Client: The target is the ATP synthase epsilon chain from Mucispirillum, and the binder is a nanobody.

Target sequence: MADKLFLELVSPEKLLVSSEVDNVFAVGLCGAFGLYPDHSPFCTELVPCVLTYAIGQETFKVIVSKGFLAVADNKVNVLVEKAVYVKDIDAAKIKAEYDVLSAELAGEIADNDIRREKETALKFCETALNN

Starting nanobody: QVKLEESGGGSVQAGGSLRLSCAASGHTFGIGLMGWFRQVPGKEREGVARIFVSGGATWYADSVRDRFTISQDNAKNTVYLQMNSLKLEDTAIYYCTLGYFNLGRRGPLEYVWGQGTQVTVSS

Predicted starting complex, target first:
């Protein structure tokens, strides 16, 4: 127990992960990073990415949207807008969503916030399709 | 410190509507997960609806899907729960919740609960 992290990964839909893990890997605003037990306090905004964690010899991969990650006292808290395990991806559904977003972004979008939201959603789809 | 203030509860006949409000104060929202839980006395709290305040993604429990709508007004740091077609089984104490990162302290995720507001549905 003293050599584990405790990972909680939460989205509006559910608490996706609540478990002791050996490590956590994700991508933040300043790049990719890895967390191991006894990591100093740290927080970052997350970009759409693959969040990876390990339990023993088993590795788990979760596609996450934008959100936040914080670690302190061996607790890793992840709060994201959307999360889905790679193994549960519905590739046809994600491809359809990707095509819609891509077409919309090729057109004119006057509101910068709406454009950024669609770009983030597109990145989530790309991440899911490439894994 | 962040505080939550719920309002909008009360009594209504079955089939009626209520709108709950939850105003957050004490900190500017960036990334947060707000939502509503409800509790019938003697039973565990159950989730009703949640919203990711920065992006607007939502979730609803199956028992309220299509009847309840959660929404946000970021200018007022307020989340609303519109409850339509209310049923007797919706009678409960409704609690607003917020999970957020305290960026000024580099701390972990903090959870805050409101004091609760009673919703009573009668026939």
């Amino acid at each position: 127990m003293a050599d584990k992290l405790f990972l909680e990964l939460v989205s509006p839909e559910k608490l996706l992960v609540s478990s002791e893990v050996d490590n956590v890997f994700a991508v933040g605003l300043c790049g990719a990073f890895g967390l191991y037990p006894d990591h100093s306090p740290f927080c970052t905004e997350l970009v759409p990415c693959v969040l990876t964690y390990a339990i023993g010899q088993e590795t788990f991969k979760v596609i996450v949207s934008k959100g936040f990650l914080a670690v302190a006292d061996n607790k890793v808290n992840v709060l994201v807008e959307k999360a889905v395990y790679v193994k549960d991806i519905d590739a046809a559904k994600i491809k359809a969503e990707y095509d819609v977003l891509s077409a919309e972004l090729a057109g004119e979008i006057a509101d910068n916030d709406i454009r950024r939201e669609k770009e983030t959603a597109l990145k989530f789809c790309e991440t899911a399709l490439n894994n | 410190q962040v505080k939550l203030e719920e309002s909008g509860g009360g009594s209504v006949q079955a089939g009626g509507s209520l709108r709950l409000s939850c105003a957050a104060s004490g900190h500017t929202f960036g990334i947060g997960l707000m939502g509503w839980f409800r509790q019938v006395p003697g039973k565990e709290r159950e989730g009703v609806a949640r919203i990711f305040v920065s992006g607007g993604a939502t979730w609803y429990a199956d028992s309220v899907r299509d009847r309840f709508t959660i929404s946000q007004d970021n200018a007022k740091n307020t989340v609303y729960l519109q409850m339509n077609s209310l049923k007797l089984e919706d009678t409960a104490i409704y609690y607003c919740t917020l999970g957020y990162f305290n960026l000024g302290r580099r701390g972990p995720l903090e959870y805050v609960w409101g004091q609760g507001t009673q919703v009573t549905v009668s026939s």

What is the site like?

Consultant: It is mostly beta strand, with nonpolar target residues such as Val10, Phe42, Phe68 and Leu79, and polar ones such as Glu8 and Asn77. Loops add Pro12, Glu13, Pro41 and Glu81. Numbering is sequential along each chain, with no antibody scheme. All structures and outcomes here are computed rather than measured, and each effect comes from comparing predicted interfaces.

Client: What happens with the nanobody's Leu33 to Val in CDR1 and Trp59 to Lys in CDR2?

Consultant: The design ranks lower than the start, which remains the running best. Both mutations remove nonpolar surface, but neither nanobody is placed reliably on the target, so contacts cannot explain the drop.

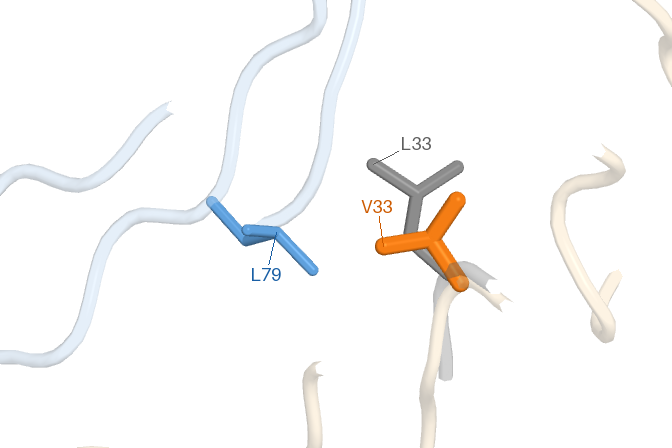
Leu33 to Val near target Leu79, with the old binder laid onto the new pose; the old side chain is gray, the new one orange and the target's residues blue. Here and below, any dashes link polar atoms that lie close in one sampled model; the text follows the consensus of the predictions, so the two can differ.

Client: And Leu33 to His, with Arg50 to Thr in CDR2?

Consultant: Computed binding goes down. Position 33 becomes more polar and position 50 loses its positive charge, but there is no dependable pose to show whether either matters.

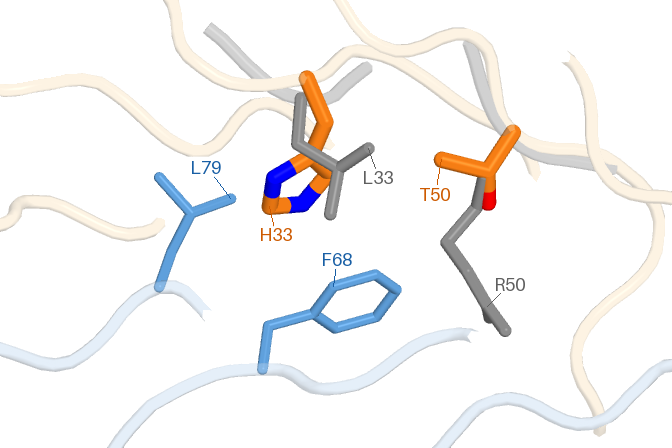
Leu33 to His and Arg50 to Thr near target Phe68 and Leu79, with the old binder laid onto the new pose.

Client: What about Gly32 to Ile in CDR1?

Consultant: That is expected to hurt. A branched side chain restricts a backbone that glycine leaves flexible, though with the placement unresolved, this is only a possible cause.

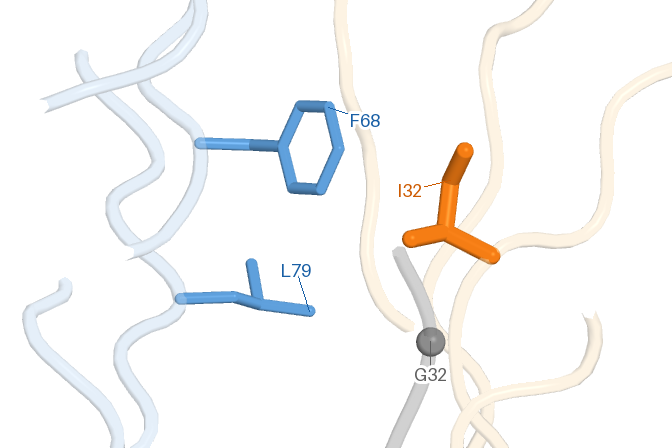
Gly32 to Ile, with target Phe68 and Leu79.

Client: How do Ile31 to Phe in CDR1 and Arg50 to Lys fare?

Consultant: They rank lower than the start. One adds an aromatic ring and the other keeps a positive charge on a different group. The docking is again too uncertain to supply a reason.

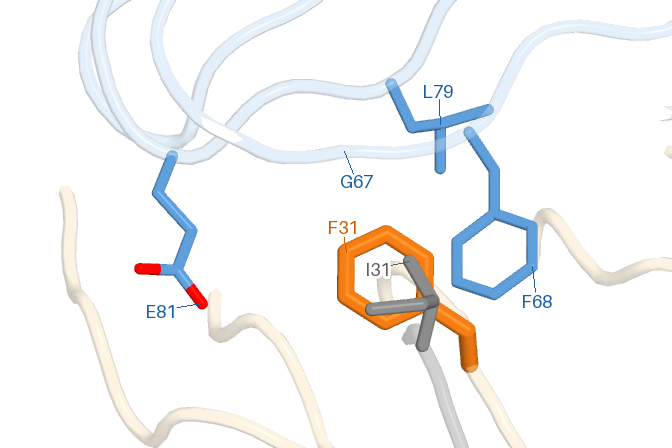
Ile31 to Phe, with target Gly67, Phe68, Leu79 and Glu81.

Client: What does Leu109 to Gln in CDR3 do?

Consultant: It is expected to reduce affinity, so the start is still the running best. An amide replaces a hydrocarbon, which may mean the position prefers nonpolar character, but no trustworthy contacts confirm that.

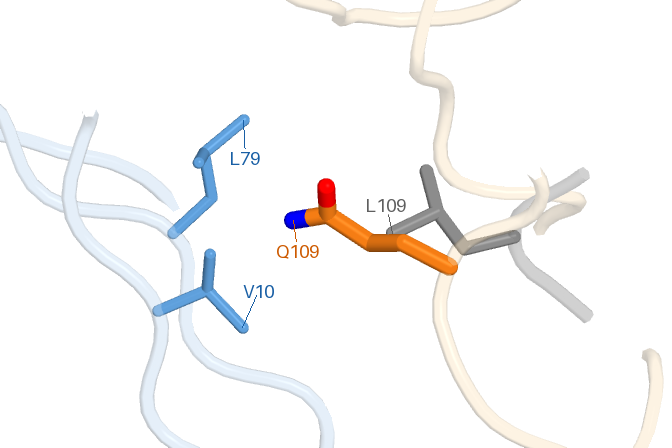
Leu109 to Gln near target Val10 and Leu79, with the old binder laid onto the new pose.

Client: And Ile31 to Val with Leu109 to Met?

Consultant: Computed binding goes up, and this becomes the running best. Where the start has no settled placement, Val31 now rests against target Phe68, and Met109 against target Asn77 and Leu79. Flexible, nonpolar methionine plausibly adapts to this strand surface, but the mutations arrive together, so neither can take the credit alone.

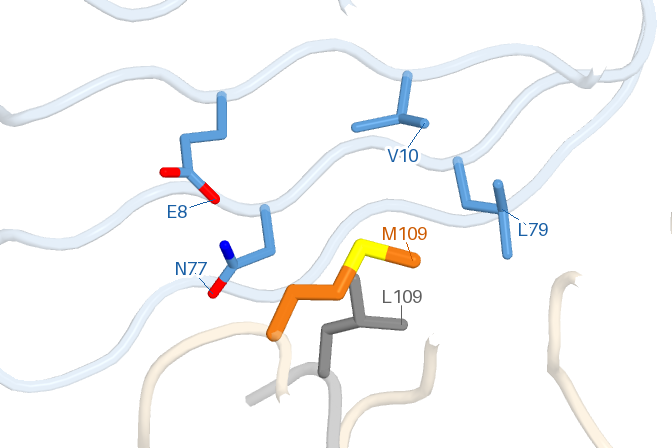
Leu109 to Met, with target Glu8, Val10, Asn77 and Leu79.

Client: Building on that, what about Phe101 to Leu and Arg106 to Trp, both in CDR3?

Consultant: The design ranks higher, and both mutations carry forward. Leu101 keeps the phenylalanine's contacts with target Phe68, Asn77 and Leu79, while giving up Ala70. Arg106 has no consistent partner, whereas Trp106 lies against target Pro41, Phe42 and Cys43. Covering that nonpolar patch with a broad ring could explain the gain, although its share is not isolated.

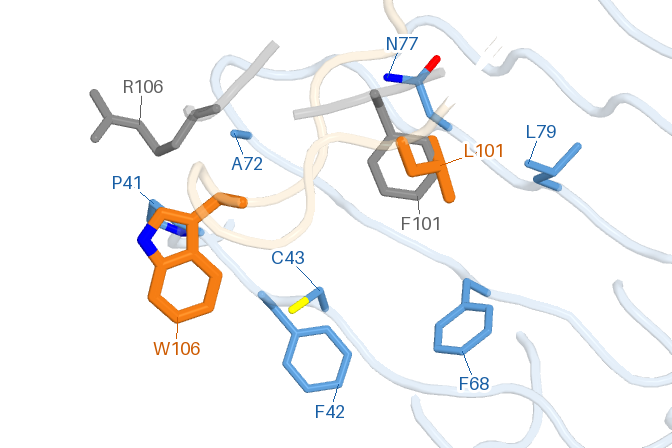
Phe101 to Leu and Arg106 to Trp, with target Pro41, Phe42, Cys43, Phe68, Asn77 and Leu79.

Client: What comes of Gly56 to Asp in CDR2?

Consultant: Computed binding is about the same, and the running best keeps glycine. Gly56 only grazes target Glu81, while Asp56 sits near the similarly negative target Glu117. Any repulsion appears to cost little.

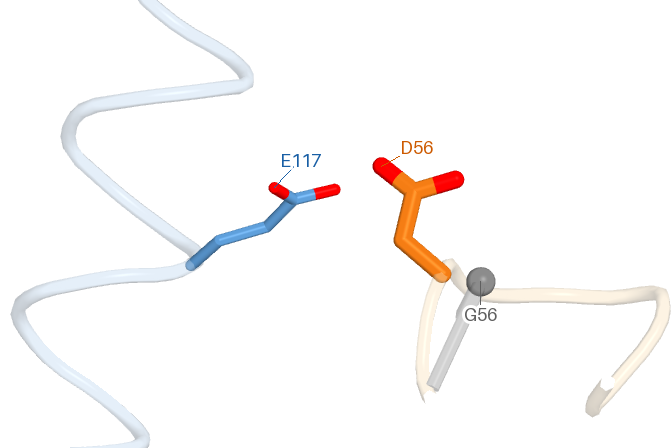
Gly56 to Asp, with target Glu117.

Client: And Leu33 to Ile?

Consultant: This is expected to enhance affinity, and it joins the running best. Both isomers touch target Val10, Ser11, Pro12 and Leu79, but the nanobody's Phe52 now also reaches target Pro12. Isoleucine branches closer to the backbone without losing volume, so a better local fit is a reasonable inference.

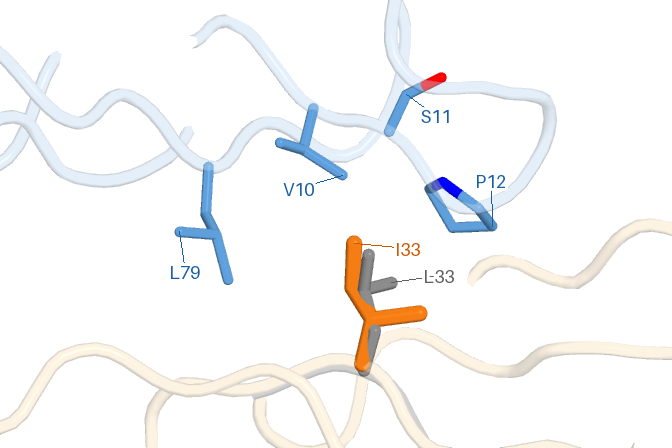
Leu33 to Ile, with target Val10, Ser11, Pro12 and Leu79.

Client: How about Arg50 to His, with Gly107 to Ile in CDR3?

Consultant: Computed binding goes down sharply. In the running best, Arg50 leans on target Pro12 and hydrogen bonds to the backbone of Pro12 and Glu13, while the backbone of Gly107 bonds to target Asn77. The variant has no reliable placement. Histidine may be too short, isoleucine may distort the loop, or both.

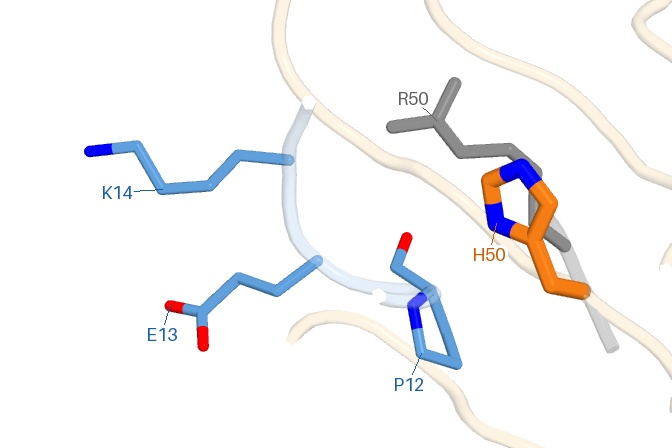
Arg50 to His, with target Pro12, Glu13 and Lys14.

Client: What does Phe52 to Lys in CDR2 do?

Consultant: It ranks far lower. Phe52 sits against target Pro12, Leu79, Val80 and Glu81, and with lysine the pose becomes uncertain. A positive charge near Glu81 might look attractive, but this single mutation suggests that the ring's cover of the nonpolar surface matters much more.

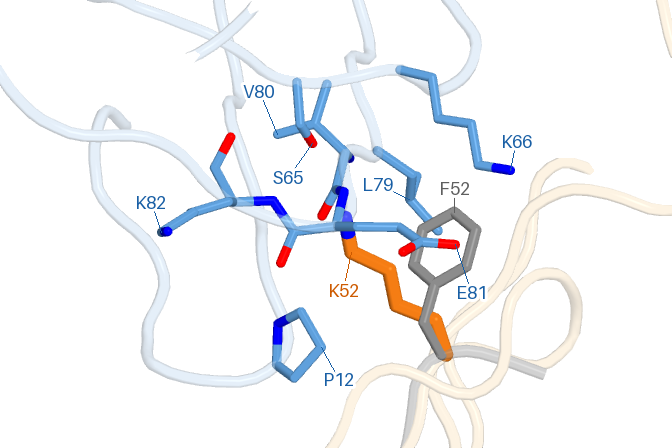
Phe52 to Lys, with the variant laid onto the earlier design's pose, near target Pro12, Leu79, Val80, Glu81 and Lys82.

Client: And Leu103 to Gln with Tyr111 to Asn, both in CDR3?

Consultant: The pair is expected to hurt badly. Leu103 only brushes target Cys43 and Ala70, and Tyr111 hydrogen bonds to target Glu8. Neither replacement holds a lasting contact. Asparagine probably lacks the reach for Glu8, though losing the leucine may contribute too.

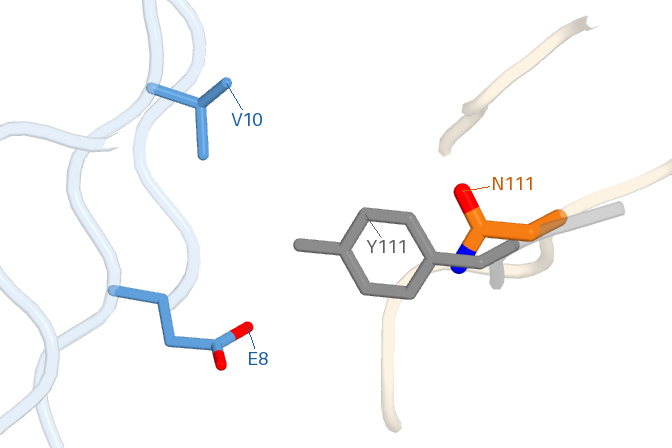
Tyr111 to Asn, with target Glu8 and Val10.

Client: What about Arg50 to Tyr with Leu101 to His?

Consultant: That design ranks far below the running best, and its placement is no longer dependable. Tyrosine cannot reproduce the set of hydrogen bond donors that arginine offers the backbone of target Pro12 and Glu13. Histidine brings polarity where leucine meets target Phe68 and Leu79. Either could be responsible.

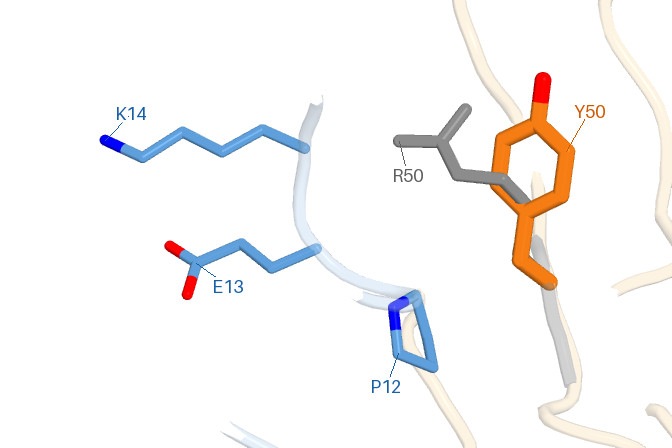
Arg50 to Tyr, with the variant laid onto the earlier design's pose, near target Pro12, Glu13 and Lys14.

Client: How does Ala57 to Tyr in CDR2 fare?

Consultant: The ranking is essentially unchanged, so alanine stays. Ala57 touches target Glu81, and tyrosine extends that contact to Lys82. Extra bulk against these charged residues seems to bring no net benefit.

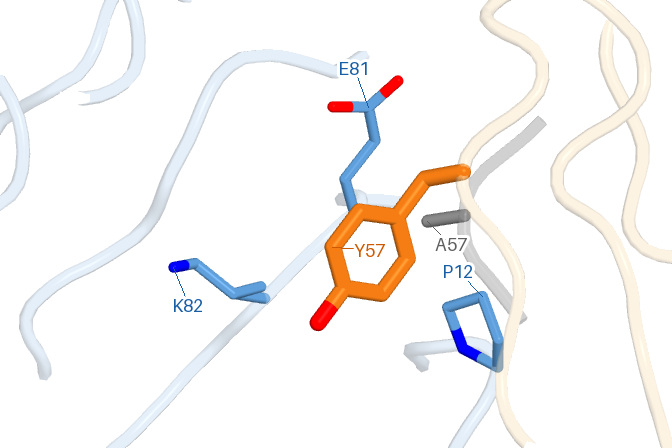
Ala57 to Tyr, with target Pro12, Glu81 and Lys82.

Client: And Arg50 to Leu with Gly55 to Pro, both in CDR2?

Consultant: They are expected to reduce affinity greatly, and the model finds no convincing pose. Leucine's side chain cannot make arginine's hydrogen bonds to the target backbone. Gly55 only skims target Glu81, but proline could reshape the nanobody's loop, so the cause remains open.

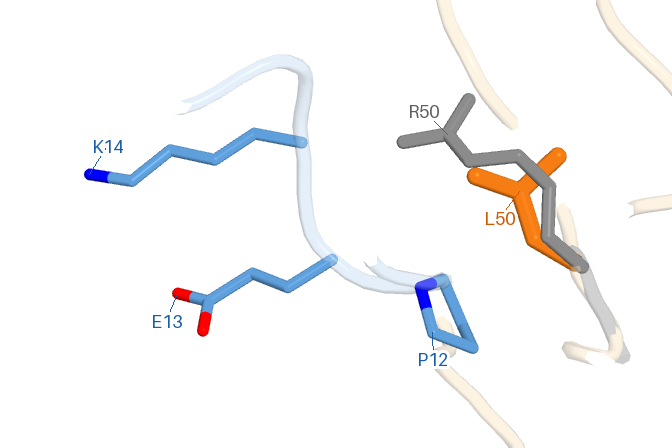
Arg50 to Leu, with the variant laid onto the earlier design's pose, near target Pro12, Glu13 and Lys14.

Client: What happens with Ala57 to Asp and Leu101 to Ile?

Consultant: Computed binding goes down a long way. Asp57 touches target Glu81 and Lys82, putting a negative charge beside the glutamate where alanine is neutral. Ile101 meets the same target residues as leucine: Phe68, Asn77 and Leu79. Repulsion is plausible, but position 33 shows that swapping these isomers can matter even when their partners stay the same.

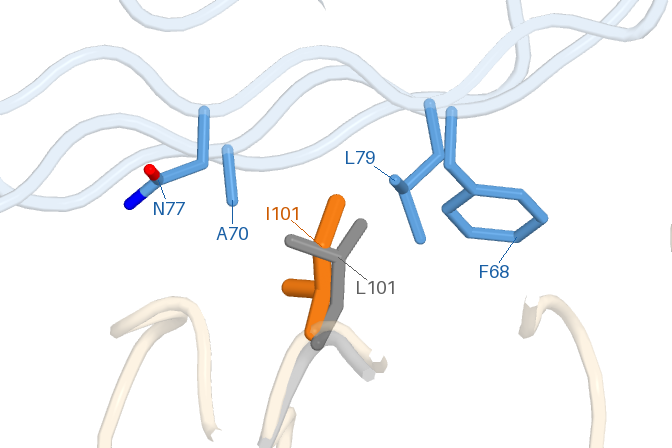
Leu101 to Ile, with target Phe68, Ala70, Asn77 and Leu79.

Client: Which design is best overall?

Consultant: The one carrying Ile31 to Val, Leu33 to Ile, Phe101 to Leu, Arg106 to Trp and Leu109 to Met. It ranks far higher than the start, with moderate confidence in its predicted interface.

Final nanobody: QVKLEESGGGSVQAGGSLRLSCAASGHTFGVGIMGWFRQVPGKEREGVARIFVSGGATWYADSVRDRFTISQDNAKNTVYLQMNSLKLEDTAIYYCTLGYLNLGRWGPMEYVWGQGTQVTVSS

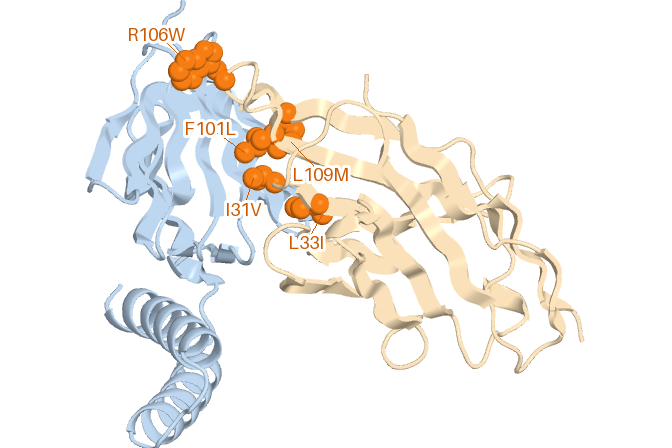
The whole final complex, with the target pale blue, the binder pale orange and the side chains that differ from the start as orange spheres.

Client: So what does this target want from a binder?

Consultant: The predictions favor well-fitted nonpolar side chains around target Leu79, supplied by the nanobody's Ile33, Phe52, Leu101 and Met109. Val31 joins Leu101 on target Phe68, Trp106 covers target Pro41 and Phe42, and Trp59 lies against target Pro12 and Glu13. The cleanest evidence comes from single mutations, which favor isoleucine over leucine at 33 and an aromatic ring over lysine at 52.

They also favor keeping the hydrogen bonds from Arg50 to the backbone of target Pro12 and Glu13, from the Gly107 backbone to target Asn77, and from Tyr111 to target Glu8. Every design that replaces one of these nanobody residues ranks lower, though always with a second mutation present.

The changes to avoid, as modelled, are putting charged or polar groups into the nonpolar contacts, removing those hydrogen bond partners, and possibly placing an acid at 57 beside target Glu81.